Redesigning a minibinder against restriction endonuclease subunit R

This site on restriction endonuclease subunit R, from a Bacteroidales bacterium, poses a problem of mixed chemistry. Its strands and loops present nonpolar side chains among basic residues and exposed backbone groups, and a binder has to accommodate them all on one face.

The target sequence is: MNKANGYPLNFPTYQFRLRQEDGNRYIFDIIRKKFITLTPEEWVRQHLVNYLVNNLQVPVALIGIEVSFSFNNVNQRADVVVYNRKGIPLMVAECKAPTVEITDVAIDQVCAYNYVLNAEYLVITNGLKHYVLQFSASNEWVALNNFPELTKKI

The starting design, a helical minibinder of 89 residues, is: MKAYDKYKGMSKDELREAFSQMDEEEMKELLEELYEEFSEATEESDESEDEEEQEELEQKMRDLVKMQIVLAEVIKESEIARKAKKKLQ

Here is the predicted structure of the unmutated complex.
């Protein structure tokens, strides 16, 4: 349980590099390699990133954060992207603060914006509930019970 | 000259302008070249023990993904425009 470091989440416990300066808290982002302001949403994002690296064995170099793209002449930004070894998006994840309830509407919105990136997996998480979807051979999104193994798909 | 070397340092707008001058076949061929260059960078990164080299390869991989995404956007826009023109005929 991570009480000393923030809101307890439904993720494994990790060793985070934390810093406090002038009343602000910061967390080290292992992807962007710098300290970022620690917010409830950032706490969730950093747990997800550490889960991808440590538990799903995704190389750091294949994870992007705040990845920009355009859809219908509107700039979009994907929160977390996992790429395969060709640089093609494999998983797109959206992180919310733990106090934010994830609704079916929010899930549908993430599915819709994945049109450009065309990732096989979508994840929406507030750190307490994880919604993991896979795009099936029948062209439908199917809910999974767990995060998928990614090592053979990378 | 590798595709990475030709396009590195370009902004998103500069990339879009360059790619828009290509036909769809040329753009798809370029996209395959970018995929291959990314795969090569991944293999080099896996084999490297030099921290400075690893940082350079990671930056190259990020630049290549930027190019891949912009190119895919332009390809899709070109296909949409072509299909709309065919429908009017």
């Amino acid at each position: 349980m991570n009480k000393a470091n923030g809101y307890p989440l439904n993720f494994p416990t990790y060793q985070f590099r934390l810093r406090q300066e002038d009343g602000n808290r910061y967390i080290f982002d292992i992807i962007r390699k710098k300290f970022i302001t620690l917010t409830p949403e950032e706490w969730v994002r950093q747990h997800l990133v550490n889960y991808l690296v440590n538990n799903l064995q995704v190389p750091v170099a294949l994870i992007g954060i705040e990845v920009s793209f355009s859809f219908n002449n509107v700039n979009q930004r994907a929160d977390v992207v996992v790429y395969n070894r060709k640089g093609i998006p494999l998983m797109v994840a959206e992180c919310k603060a733990p106090t934010v309830e994830i609704t079916d509407v929010a899930i549908d919105q993430v599915c819709a914006y994945n049109y450009v990136l065309n990732a096989e997996y979508l994840v929406i998480t507030n750190g307490l509930k994880h919604y993991v979807l896979q795009f099936s051979a029948s062209n439908e999104w199917v809910a999974l019970n767990n995060f998928p193994e990614l090592t053979k798909k990378i | 000259m590798k595709a990475y070397d030709k396009y590195k340092g370009m902004s998103k707008d500069e990339l879009r302008e360059a790619f828009s001058q290509m036909d769809e076949e040329e753009m798809k061929e370029l996209l395959e070249e970018l995929y291959e260059e990314f795969s090569e960078a991944t293999e080099e990164s896996d084999e490297s023990e030099d921290e400075e080299e690893q940082e350079e390869l990671e930056q190259k991989m990020r630049d290549l993904v930027k190019m891949q995404i912009v190119l895919a956007e332009v390809i899709k826009e070109s296909e949409i425009a072509r299909k709309a023109k065919k429908k009017l005929q």

All structures and binding effects described here are computed, and none is measured.

From the binder's third helix, Tyr35, Phe38, Ser39, Thr42 and Asp46 meet the target's Arg85–Ile88 loop. The fourth helix stretches across the site, from Glu58 beside target Lys33 to Lys76 beside target Tyr115. Each round changes the baseline, meaning the best design so far.

Round 1. Ser39Leu/Thr42Asn/Asp46Glu/Glu73Leu is predicted to be severely damaging. In the baseline, Ser39 hydrogen-bonds to the backbone of target Arg85, Thr42 rests against that arginine and Asp46 pairs with its charge, while Glu73 bonds to the backbone of target Ser70. The variant cannot be placed reliably on the target, and no single change can be blamed. The starting design stays.

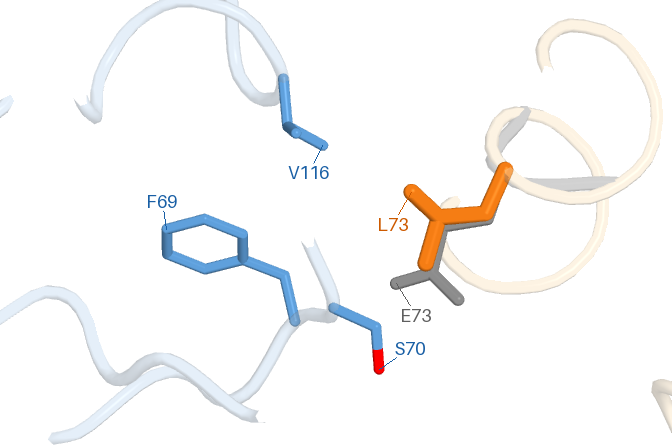
Glu73Leu is laid onto the earlier pose near target Phe69, Ser70 and Val116, with the old side chain gray, the new one orange and target residues blue. In every panel, a dashed line is a polar contact in that particular model; only those that persist from model to model count as bonds in the text.

Round 2. Thr42Phe is predicted to boost binding greatly and becomes the baseline. Threonine reaches only target Arg85, whereas the ring also covers Pro59, Ala61 and Leu62. Burying this nonpolar patch probably outweighs the accompanying loss of binder Asp46's salt bridge to Arg85.

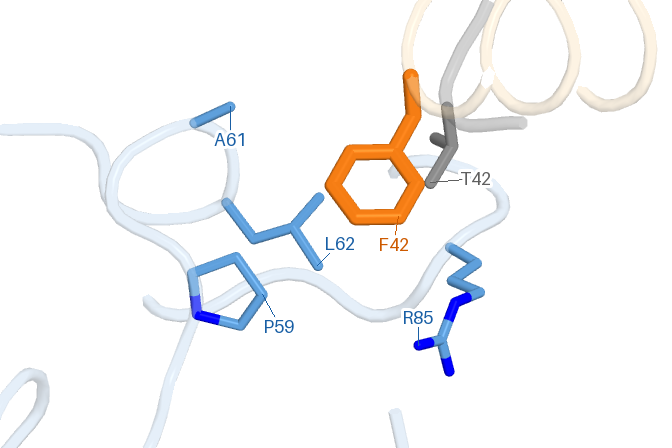
Thr42Phe is shown with target Pro59, Ala61, Leu62 and Arg85.

Round 3. Glu58Gln is predicted to be tolerated, without gain, and is not kept. The salt bridge to target Lys33 gives way to contact with target Ala61. The ion pair may be worth little, as is common where water competes for both charges.

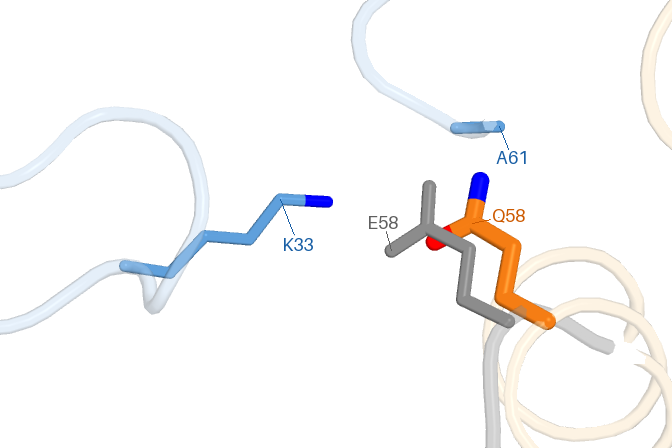
Glu58Gln is shown with target Lys33 and Ala61.

Round 4. Glu58Asp/Val65Ala is about level by the score, so the baseline stands. The shorter acid also trades target Lys33 for Ala61, and alanine still reaches target Tyr83. Elsewhere, binder Lys76 gains a hydrogen bond to the backbone of target Tyr115 and binder Phe42 loses Ala61, so small effects may cancel.

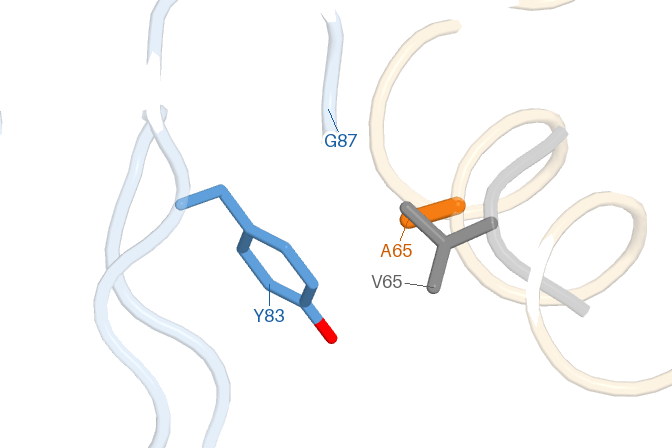
Val65Ala appears beside target Tyr83 and Gly87.

Round 5. Lys12Arg/Phe42Ile/Val65Ile/Lys76Glu is expected to bind about as well as the baseline and is set aside. Ile42 retains target Leu62 and Arg85 but gives up Pro59 and Ala61, and Arg12 lacks the lysine's hydrogen bond to target Ser70. Ile65 stays against target Tyr83. Compensation may come from Glu76 hydrogen-bonding to target Tyr115, Asp46 recovering its salt bridge and Glu73 meeting target Phe69.

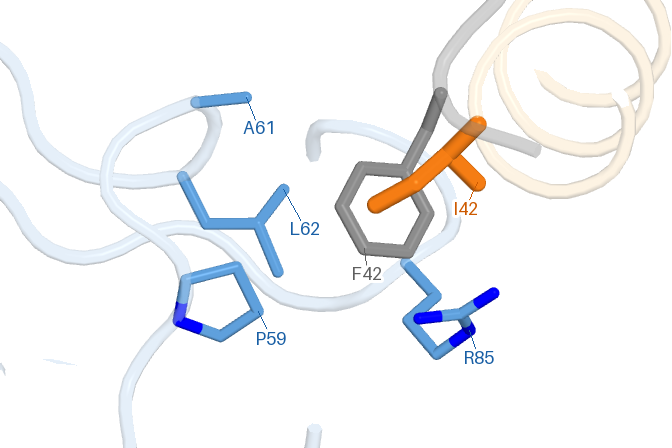
Phe42Ile is drawn with target Pro59, Ala61, Leu62 and Arg85.

Round 6. Phe42Asp is expected to give a far weaker binder and is discarded. The ring that covers target Pro59, Ala61, Leu62 and Arg85 is gone, and no dependable binding mode emerges. Even with an arginine nearby, a short carboxylate is presumably costly to bury on so nonpolar a patch.

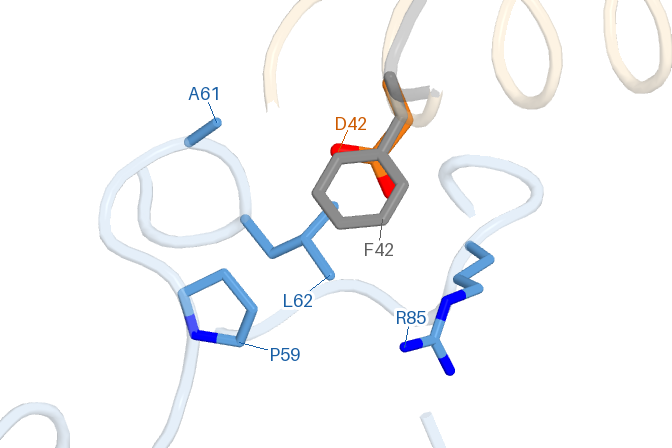
Phe42Asp is overlaid on the earlier pose, with target Pro59, Ala61, Leu62 and Arg85.

Round 7. Lys12Asn is predicted to be neutral, leaving the baseline in place. Lysine's hydrogen bond to target Ser70 disappears and asparagine finds no lasting partner. Binder Glu73 also loses its bond to the Ser70 backbone, which suggests that neither link contributes much here.

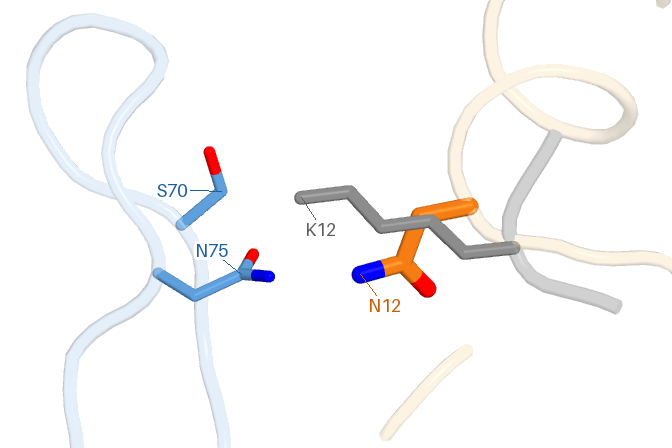
Lys12Asn is shown with target Ser70 and Asn75.

Round 8. Ile69Met makes little difference by the score and is not retained. The side chain's contact shifts from target Phe69 to Leu117, and binder Glu73 again loses its backbone bond to target Ser70. One hydrophobic contact seems to substitute for another.

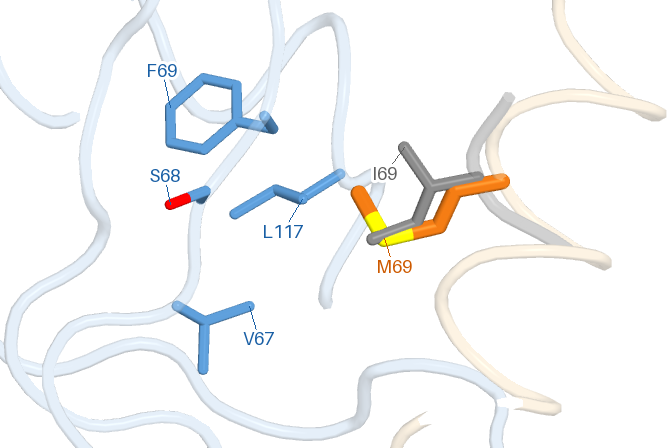
Ile69Met appears with target Val67, Ser68, Phe69 and Leu117.

Round 9. Phe38Glu/Lys76Leu is predicted to diminish binding sharply and is dropped. In the baseline, Phe38 lies against target Leu62, Arg85, Lys86 and Gly87, and Lys76 against target Tyr115. The variant has no trustworthy placement. Replacing a well-packed ring with a charge is the likelier cause, although the changes are not separated.

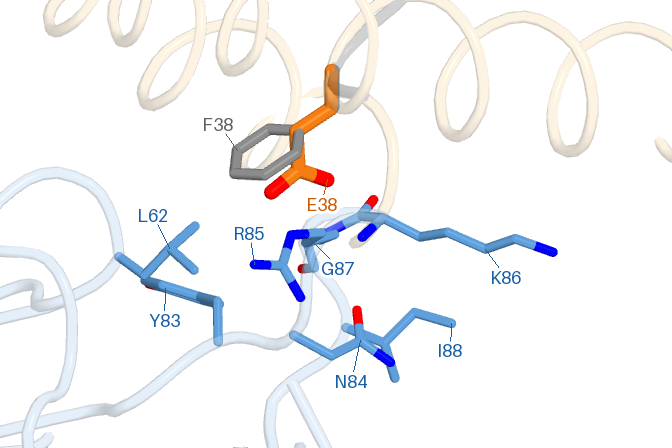
Phe38Glu is superposed on the earlier pose, with target Leu62 and Tyr83 through Ile88.

Round 10. Phe42Tyr/Ser45Leu is superior by the score, and both changes enter the baseline. Tyrosine keeps target Pro59, Leu62 and Arg85 but not Ala61, which Leu45 now grazes where serine had no consistent partner. The pair may cover the patch better, but the contacts neither clearly explain the gain nor assign it to one change.

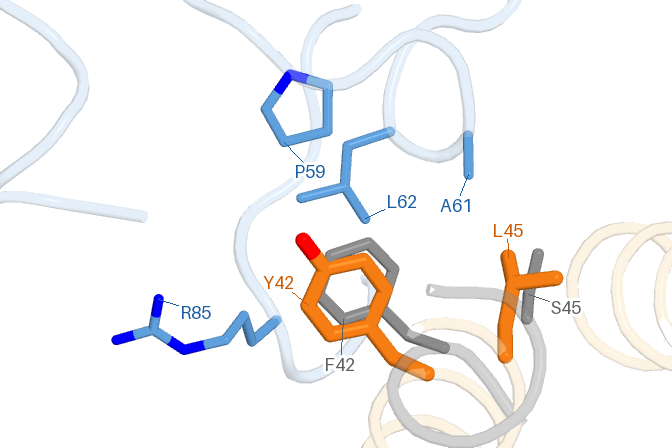
Phe42Tyr/Ser45Leu is shown with target Pro59, Ala61, Leu62 and Arg85.

Round 11. Tyr35Glu/Ser39Ala is predicted to be tolerated but no better, so the baseline holds. Glutamate lies against target Lys86 and Ile88 as tyrosine does, suggesting that a ring is optional there. Alanine loses serine's hydrogen bond to the target Arg85 backbone, while binder Gln68 gains one to the backbone of target Gly87.

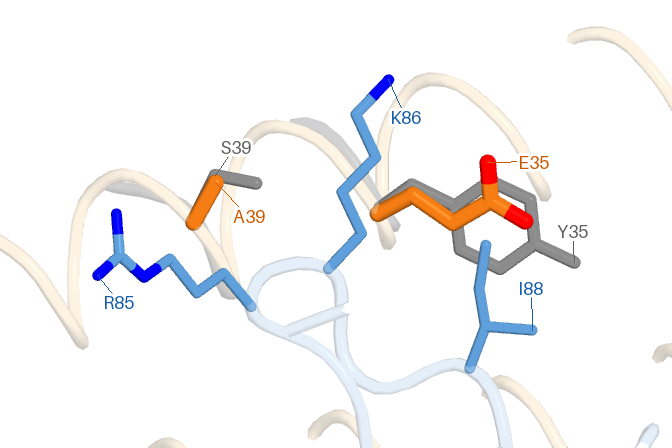
Tyr35Glu/Ser39Ala is drawn beside target Arg85, Lys86 and Ile88.

Round 12. Gln68Arg is far inferior by the score and is rejected. Glutamine hydrogen-bonds to the backbone of target Lys86 and sits against Gly87, whereas arginine meets Pro89 instead. In this background, the longer side chain seems to give up a close fit to the loop for too little in return.

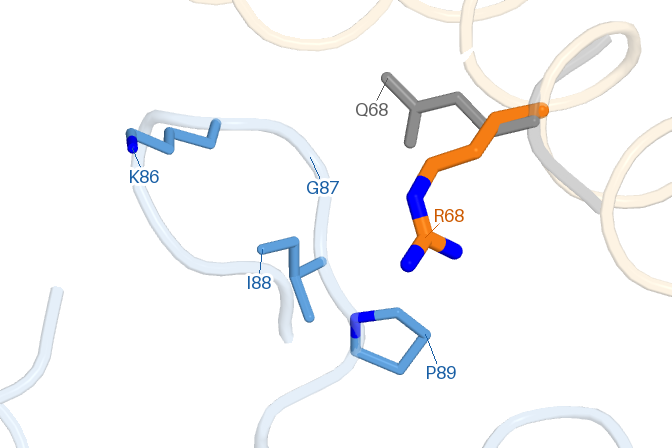
Gln68Arg is shown with target Lys86, Gly87, Ile88 and Pro89.

Round 13. Tyr35Glu/Val65Leu/Gln68Arg/Ile80Leu is predicted to be advantageous and becomes the baseline. Arg68 now lies against target Ile88, which Glu35 also retains while losing Lys86. Leu65 adds target Gly87 to its Tyr83 contact, and position 80 moves from target Tyr115 to Phe71. Binder Lys76 and Glu77 also gather on Phe71, and Glu73 gains a hydrogen bond to target Ser70. Against this, binder Lys12 loses Ser70 and Ile69 loses target Leu117. Leucine's cover of Gly87 and the cluster around Phe71 may explain why arginine is now accommodated, but the credit belongs to the combination.

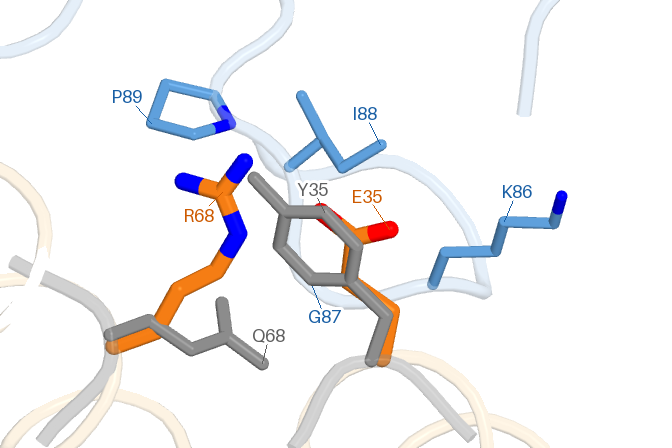
Gln68Arg and Tyr35Glu appear with target Lys86, Gly87, Ile88 and Pro89.

Round 14. Glu35Leu/Glu58Asp/Ala72Glu/Glu77Phe is expected to be a much weaker binder and is not kept. Glu77 contacts target Phe71 and hydrogen-bonds to the Asn72 backbone, but phenylalanine only brushes Asn72. Glu72 puts a charge near nonpolar target Val116, and Asp58 loses the salt bridge to target Lys33. Leu35 adds target Lys86 and Ile69 regains target Leu117. Since Glu58Asp is tolerated in round 4, positions 72 and 77 are the likelier culprits, though neither is isolated.

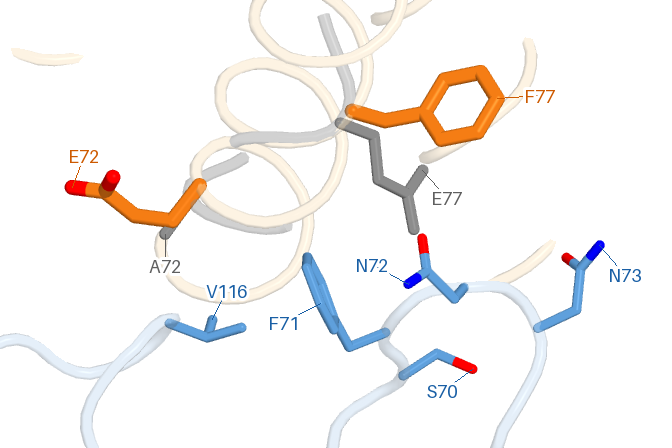
Glu77Phe and Ala72Glu are shown with target Ser70, Phe71, Asn72, Asn73 and Val116.

Round 15. Ser39Ala leaves predicted binding essentially unchanged, and serine stays. In this baseline it only skims target Arg85 and Lys86, so its hydroxyl probably has little to lose. Alanine settles against Lys86 without evident benefit.

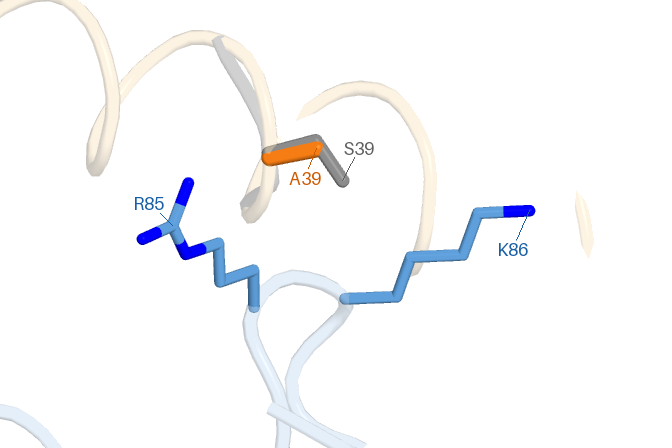
Ser39Ala is drawn with target Arg85 and Lys86.

The best design overall is that of round 13, carrying Tyr35Glu/Thr42Tyr/Ser45Leu/Val65Leu/Gln68Arg/Ile80Leu. It is expected to be a far stronger binder than the start, and its interface is predicted with confidence.

Its sequence is: MKAYDKYKGMSKDELREAFSQMDEEEMKELLEELEEEFSEAYEELDESEDEEEQEELEQKMRDLLKMRIVLAEVIKESELARKAKKKLQ

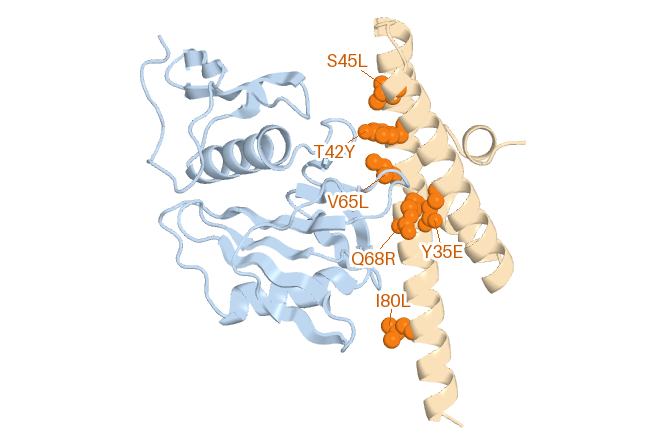
The whole final complex is shown with the target pale blue, the binder pale orange and side chains that differ from the start as orange spheres.

On the binder's third helix, the predictions favor nonpolar bulk against target Pro59, Leu62 and the Arg85 loop. An aromatic ring at position 42 has the clearest support, with Phe38 alongside it. On the fourth helix, they favor hydrophobic residues at 61, 65, 69 and 80, facing target Ala61, Tyr83, Phe69 and Phe71 respectively, although position 61 is never varied. Glu73 and Glu77 supply modelled hydrogen bonds to target Ser70 and Asn72, and Lys76 lies against target Phe71 and Tyr115.

Binder positions 12, 35, 39 and 58 appear permissive, whereas position 68 depends on context: glutamine suits the target loop, and arginine is favored only with its round 13 companions. The predictions argue against an acid at 42 and, less certainly because other changes came with them, against acids at 38 or 72 and phenylalanine at 77.